# Sequence changes in a minibinder against a bacterial acetyltransferase

The target is a bacterial acetyltransferase.

Target sequence: MQTTIHIRPDDLSGDATRRLIAQHLAGMHATSPPESVHALDLDALTDASISFWSAWAARRQDGDVAQNPREPVEELAGIGALKTIDGARGELKSMRVDDRFLGAGVGRALLRHIVAVARARGMTSLWLETGSTAEFVPAQRLYASEGFVECGPFEGYAPDPFSVFMTRAI

Starting binder sequence: GDEERRAQRAQRFREFLDFAEDILIAALNNGGSPEAQIELIKILLEALRKALEAMDDEDYDEDMKEEMKKFLEFLEEILEELEKNQ

A model of the two together, with the target as the first chain:
Amino acid sequence: MQTTIHIRPDDLSGDATRRLIAQHLAGMHATSPPESVHALDLDALTDASISFWSAWAARRQDGDVAQNPREPVEELAGIGALKTIDGARGELKSMRVDDRFLGAGVGRALLRHIVAVARARGMTSLWLETGSTAEFVPAQRLYASEGFVECGPFEGYAPDPFSVFMTRAI
Amino acid sequence: GDEERRAQRAQRFREFLDFAEDILIAALNNGGSPEAQIELIKILLEALRKALEAMDDEDYDEDMKEEMKKFLEFLEEILEELEKNQ
Repeated sequence: MQTTIHIRPDDLSGDATRRLIAQHLAGMHATSPPESVHALDLDALTDASISFWSAWAARRQDGDVAQNPREPVEELAGIGALKTIDGARGELKSMRVDDRFLGAGVGRALLRHIVAVARARGMTSLWLETGSTAEFVPAQRLYASEGFVECGPFEGYAPDPFSVFMTRAI
Repeated sequence: GDEERRAQRAQRFREFLDFAEDILIAALNNGGSPEAQIELIKILLEALRKALEAMDDEDYDEDMKEEMKKFLEFLEEILEELEKNQ
């Protein structure tokens, strides 16, 4: 099976992306909160800027014979976001890859696209927070392989044993 | 052990809030048509209401519950405003 990945801006209006968002939220909410959750600043949220992209896998079905090629089918494979910190800095957020596409390069494609967009916007560095536990090691490895290095907390984050902070000059 | 399980639960809840905040930001500033904004806010409301229902009073302090209720009230006000302008 050959997989081509197309990245496009996403205003989150499509059924597939909204279903992914709803499913992700539903899968996450069944746990007790941490003792150290900070207070929400709702006014700051209304002033923030974040852009989303979706990754779509276009599959050529390998069983086709030459006389009857099938048209590619596009499936939502992941999402990712770029939050503006300021004119020079962006924060990579909301990186999610559909389990069906793990190992297919979706996360790397999203990351590289968002880096290119951040550069085009005049940003000179990207920043991120990710988990510190074993389930987040693949994400940490992806970011490191793409030039991110560990750093201290940024932009209102506090030190947290469950967080890893990373940054990259772009 | 029990400490590791608590740590993982806390991390998942932090991820939940962080993701919900990202979606709210997108809905307010980049969420496309008014209809798309409304649908995103409804998704957040459903997720937050279910999270509140799943909270055990013994496991959460009242400050946490109050912050979550404020978030819900904020979303409800946004939804009312968006639907009023349809």

All structures and effects on binding are computed predictions, not measurements.

(1) The binder first receives I23Q+L44I+Y60A. Its I23 in helix 1 rests on target I21 and F52, L44 in helix 2 grazes target L25, and loop residue Y60 contacts target T31, S32 and P33. The variant is predicted to be strongly affinity-lowering, so the starting sequence remains the working design. No reliable complex emerges. Burying a polar amide against hydrophobic side chains is one plausible cause.

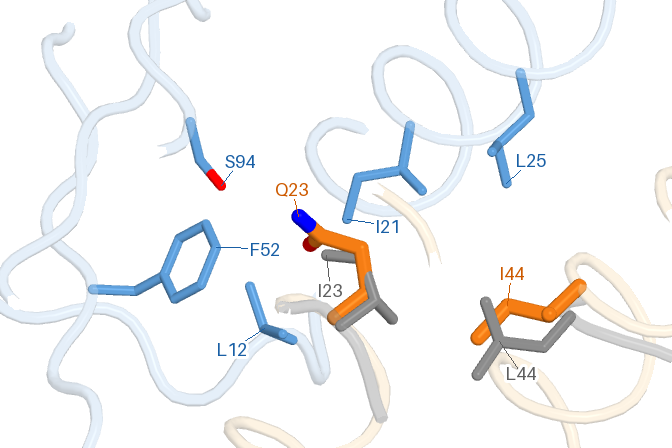
I23Q and L44I near target I21, L25 and F52, with old side chains gray, new ones orange and target residues blue. Each close-up shows one of several predicted models, with close polar atoms joined by dashes; the text counts only contacts that most of the models share.

(2) R6Y+R9Q+L40G changes binder R6, which has no steady partner, R9, whose backbone hydrogen-bonds to target T31, and L40, which lies against target L12 and R18. In the prediction, this variant seems to bind far less strongly than the working design and is dropped. Its placement is uncertain. Glycine may both remove hydrophobic contact and destabilize helix 2.

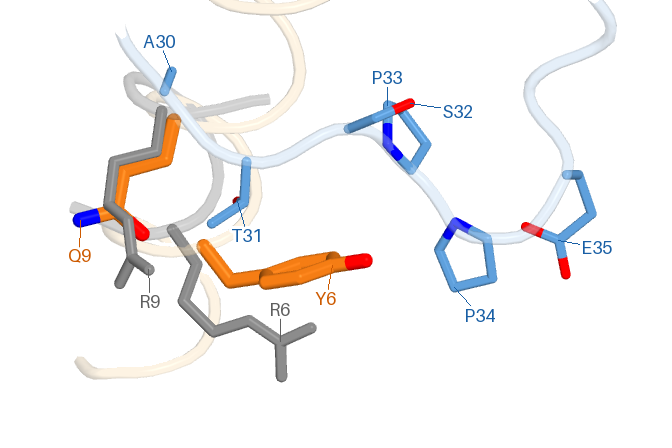
R9Q and R6Y beside the target loop from A30 to E35.

(3) R12I+I23N replaces binder R12, hydrogen-bonded to the target G27 backbone, and I23, seated on target I21 and F52. With these swapped in, the expected result is a much weaker binder, and neither is kept. No dependable pose is found. As in variant 1, position 23 becomes polar, suggesting that this patch needs a nonpolar partner.

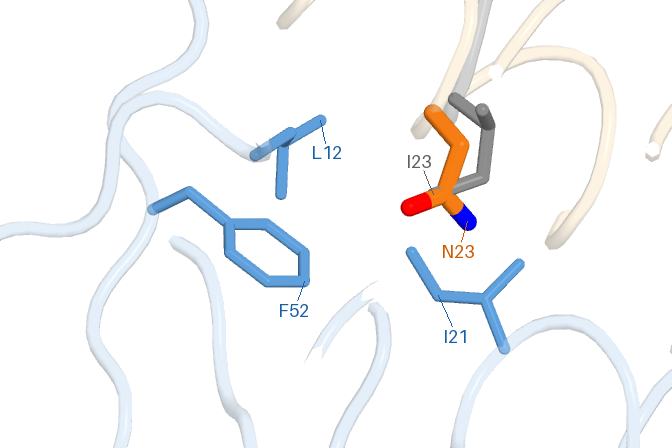
I23N with target L12, I21 and F52.

(4) E21M+A47E alters binder E21, lying against target L40 and L45, and A47, against target L25. The modelled interaction suffers, and the working design stands. M21 retains only target L45, while E47 touches target L25 and A26. The cost could come from reduced packing at position 21 or from placing a carboxylate beside leucine.

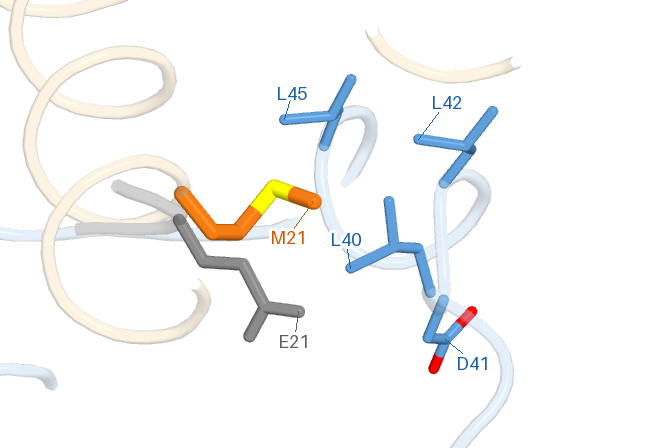
E21M with target L40, D41, L42 and L45.

(5) I43S+A54L falls in helix 2, where I43 leans on target R18 and A22, and A54 just reaches target H29. The variant is expected to bind far less avidly than the working design and is discarded. It cannot be placed reliably, perhaps because the small, polar serine cannot replace isoleucine's packing surface.

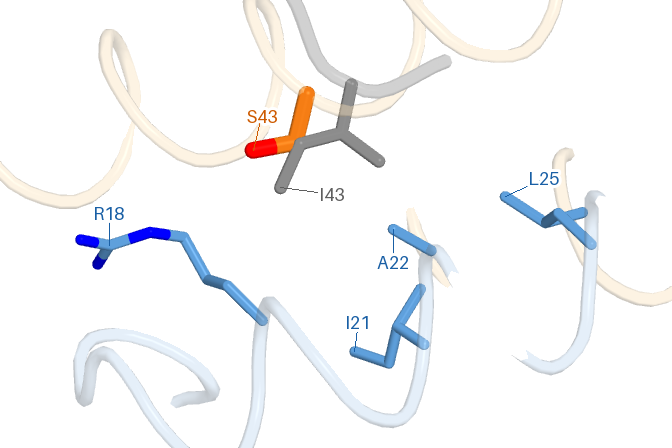
I43S with target R18, I21, A22 and L25.

(6) Q11N+E21I+A54F changes binder Q11, which brushes target G131 and F162, E21, on target L40 and L45, and A54, near target H29. The variant is classed as affinity-lowering in the prediction and is set aside. N11 meets target F136, I21 keeps both leucine contacts, and F54 reaches target T31 to P33. Binder R14 gains bonds to target E129 and S163, but binder D18 loses its salt bridge to target K93. These mostly added contacts do not readily explain the decline.

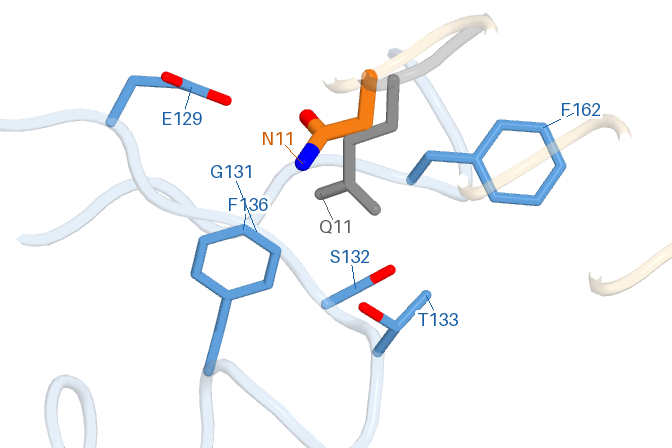
Q11N with target G131, F136 and F162.

(7) R12V+F16I+F71I replaces binder R12, bonded to the target G27 backbone, F16, against target L25, M28 and H29, and F71 in helix 3, against target L40 and L42. As modelled, the variant seems to bind much less strongly than the working design, which is retained. V12 and I16 touch only target M28, and I71 only target L40. Later variants tolerate other changes at 12 and 71, making the lost ring at 16 the likeliest cause.

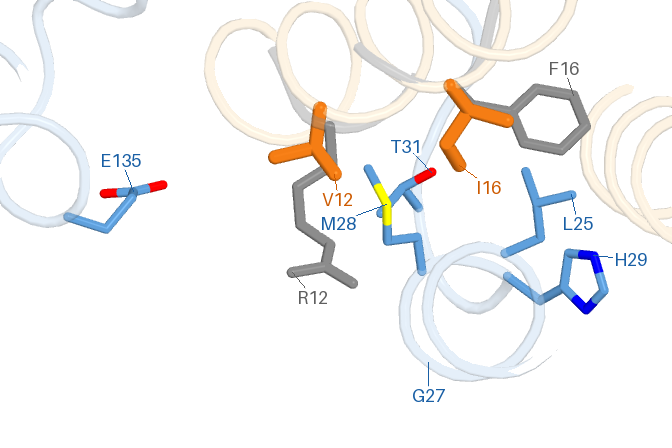
F16I and R12V with target L25, G27, M28 and H29.

(8) F13A+A36K alters binder F13, which covers target P33 and P34, and A36, next to target S13. With both swapped in, the design ends up a weaker predicted binder and is not kept. A13 touches target T31 instead, while K36 stays on target S13. Aromatic rings pack well against proline, and losing that contact may outweigh new salt bridges elsewhere.

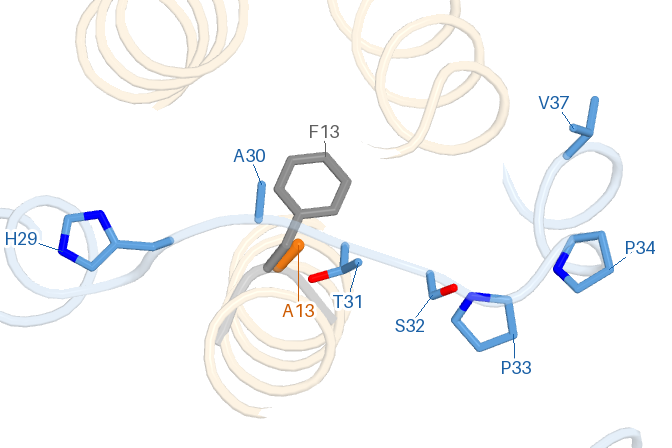
F13A with target T31, P33 and P34.

(9) F13L+N30K changes the same ring over target P33 and P34, along with binder loop residue N30, hydrogen-bonded to the target I50 backbone. The computed interaction suffers, so neither change is adopted. L13 only skims target T31 and S32, and K30 has no lasting partner. Hydrophobicity alone may be insufficient at 13, although the lost hydrogen bond could also matter.

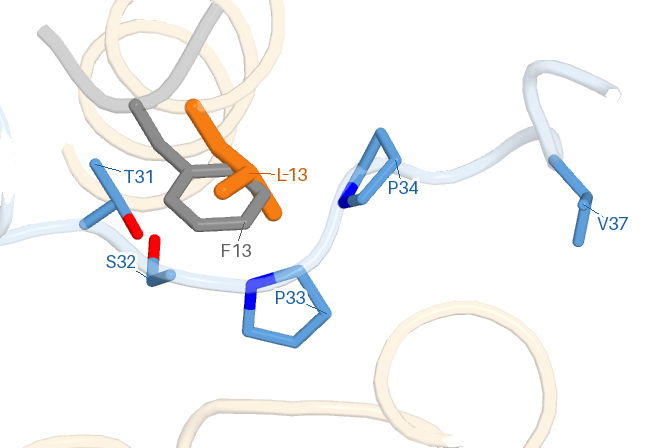
F13L with target T31, S32, P33 and P34.

(10) L40V+A51K modifies helix 2, where binder L40 sits on target L12 and R18, and A51 lightly contacts target H29. The variant is predicted to bind far less avidly than the working design and is rejected. No convincing complex forms. Together with variant 2, this suggests that position 40 needs leucine's reach, though neither variant isolates it.

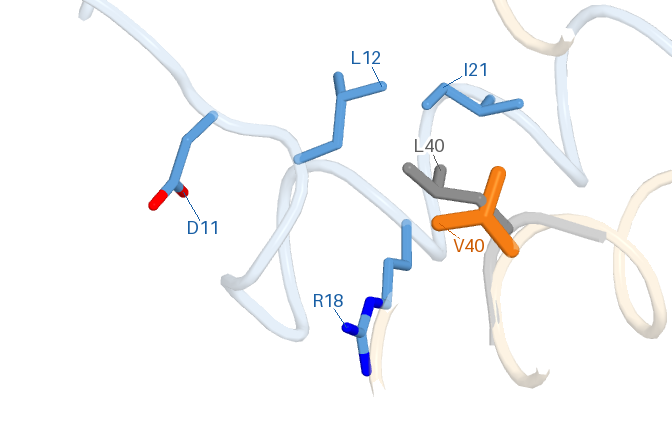
L40V with target D11, L12, R18 and I21.

(11) Q11H+R12Q+E15M lies in helix 1, where Q11 grazes target G131 and F162, R12 bonds to the target G27 backbone, and E15 rests on target F136. The variant is predicted to be affinity-enhancing and becomes the working design. H11 hydrogen-bonds to target D160 and lies against target F162, whereas Q12 and M15 make only marginal contacts. Binder R14 adds a salt bridge to target E129 and a hydrogen bond to target S163. Histidine's polar ring plausibly suits the adjacent acid and aromatic, but the three changes are not separated.

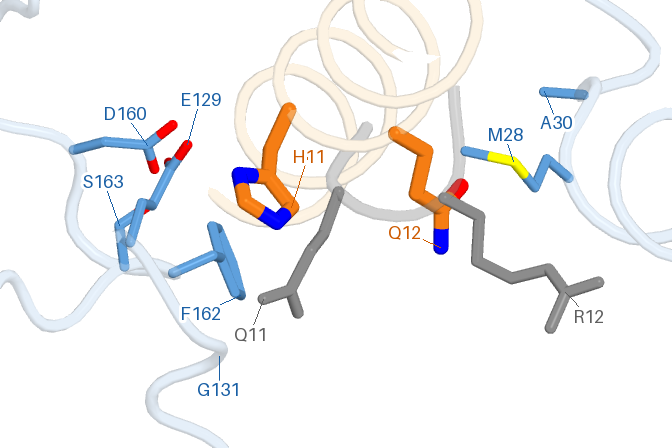
Q11H and R12Q with target M28, E129, D160 and F162.

(12) A10F+H11R replaces binder A10, against target P34, and H11, on target D160 and F162. Swapping them in gives a weaker binder in the prediction, so the working design stays. F10 contacts target P33 and V37, and binder F13 loses target P34. R11 turns to target G131 and forms a salt bridge with target E129. That bridge may not repay histidine's lost contacts, or the added ring may crowd the target loop.

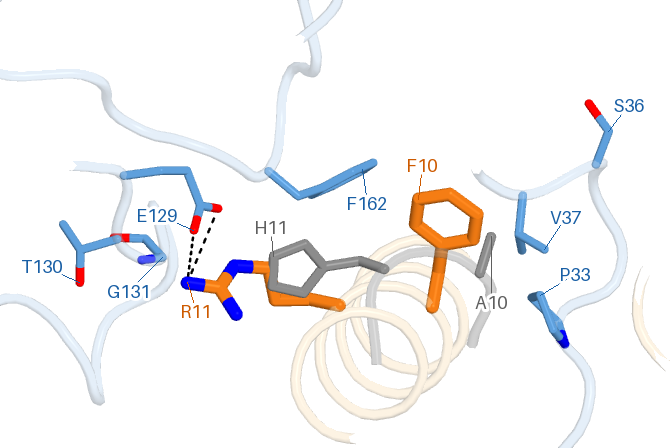
H11R and A10F with target P33, V37, E129 and G131.

(13) L17Y+D22Y+D63L changes binder L17, against target H38, D22, which touches target I50 and pairs with target K83 and K93, and D63, just within reach of target V37. The variant is expected to bind far less well as the interaction suffers heavily, and it is dropped. No pose is trustworthy. Replacing the acid between two lysines with a bulky neutral ring is a likely contributor.

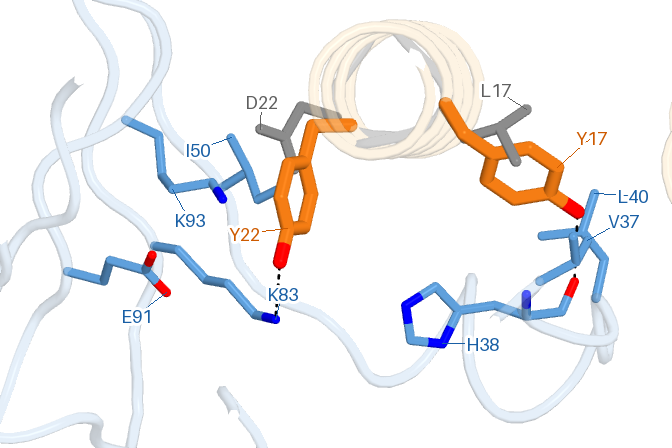
D22Y and L17Y with target H38, I50, K83 and K93.

(14) Q8L+M15I+F71Q alters binder Q8, on target F162, M15, which brushes target M28 and E129, and F71, on target L40. The modelled interaction is essentially unaffected, and the changes are not carried forward. L8 keeps the target F162 contact, I15 settles on target M28, and Q71 only skims target A39 and L40. The ring at 71 appears dispensable, unless the other changes offset its loss.

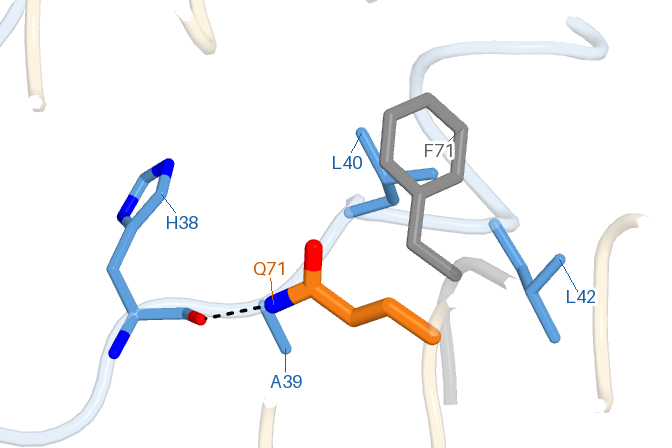
F71Q with target H38, A39, L40 and L42.

(15) A20Q+E21Y+I23P replaces binder A20, near target L25, E21, hydrogen-bonded to target H38 and touching target L40 and L45, and I23, on target I21 and F52. The variant is predicted to bind less avidly than the working design and is set aside. Q20 and Y21 bond to the backbones of target I21 and D41, respectively, while P23 keeps isoleucine's partners. Proline may distort helix 1, and the lost bonds to target H38, D160 and S163 may add to the cost.

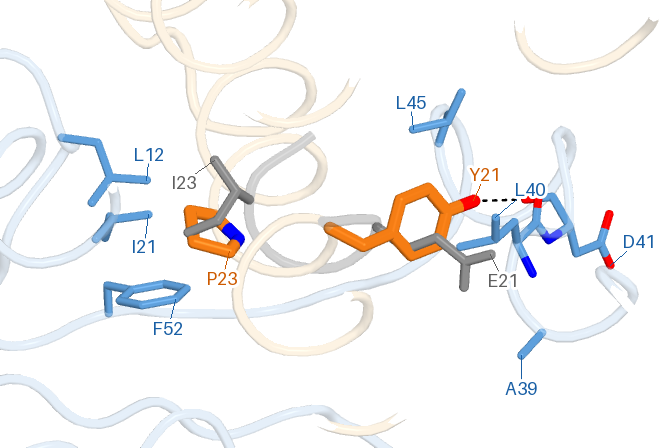
E21Y and I23P with target I21, D41, L45 and F52.

(16) F13W+R14K+F16T changes binder F13, on target P33 and P34, R14, bonded to target E129, D160 and S163, and F16, on target L25, M28 and H29. The variant is computed to be strongly affinity-lowering and is discarded. W13 spans target T31 to P34, but K14 keeps only target D160, and T16 only target M28. Lysine probably cannot reproduce arginine's branched bonding, and the shortening at 16 echoes variant 7.

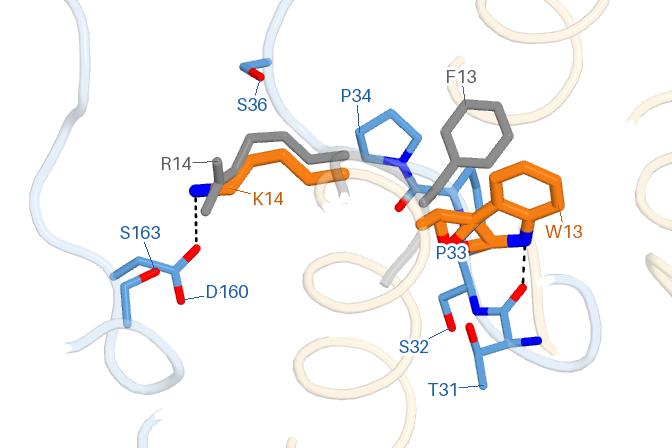
F13W and R14K with target P33, P34, D160 and S163.

(17) Q8L+Y60I alters binder Q8, against target F162, and loop residue Y60, which now only grazes target P33. In the prediction, the variant seems to bind more strongly than the working design and replaces it. L8 stays on target F162, I60 meets target S32, and binder D61 gains a hydrogen bond to the target S36 backbone. Because Q8L brings no net gain in variant 14, a better loop fit from Y60I is plausible, though not isolated.

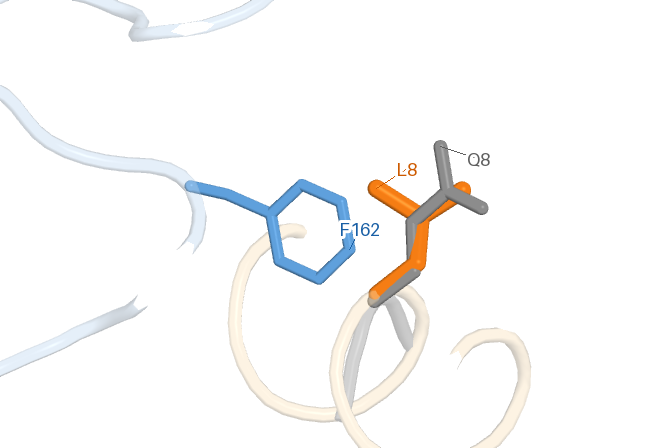
Q8L with target F162.

(18) F16Y+E58W replaces binder F16, now against target L25, M28 and A30, and loop residue E58, hydrogen-bonded to target S32. With these swapped in, predicted binding ends up much like that of the working design, which is retained. Y16 contacts target H24, L25, G27, M28 and T31, while W58 touches target S32 without the hydrogen bond. Unlike isoleucine or threonine, tyrosine presumably preserves the aromatic packing at 16.

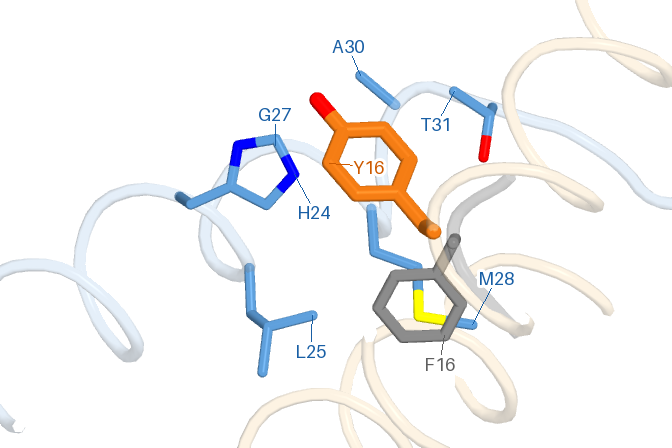
F16Y with target H24, L25, G27, M28 and T31.

The best design overall is variant 17, which carries Q8L+Q11H+R12Q+E15M+Y60I. It is predicted to bind far better than the starting design, with a confidently modelled interface.

Final binder sequence: GDEERRALRAHQFRMFLDFAEDILIAALNNGGSPEAQIELIKILLEALRKALEAMDDEDIDEDMKEEMKKFLEFLEEILEELEKNQ

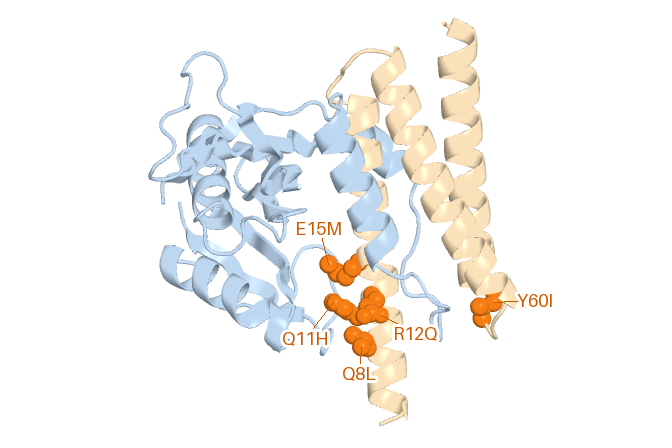
The final complex, with the target pale blue, the binder pale orange and side chains that differ from the start as orange spheres.

The predictions favor an interface carried mainly by binder helix 1, although each positional preference is inferred from combined changes. Its favored polar residues are histidine at 11 for target D160 and F162, arginine at 14 for target E129, D160 and S163, glutamate at 21 for target H38, and aspartate at 22 for target K83 and K93. For packing, they favor phenylalanine at 13 beside target P33, an aromatic ring at 16 against target L25 and M28, and isoleucine at 23 against target I21 and F52. Binder F19 and I25 also pack broadly but are untested.

Outside helix 1, the predictions favor large aliphatic residues at binder positions 40 and 43 around target R18, and isoleucine at 60 beside target S32, in combination with leucine at 8 on target F162. Binder positions 12, 15, 58 and 71 appear more permissive. The predictions argue against polar residues or proline at 23, smaller side chains at 13, 16, 40 or 43, and giving up the polar bonds at 11, 14, 21 or 22, even in exchange for new contacts elsewhere.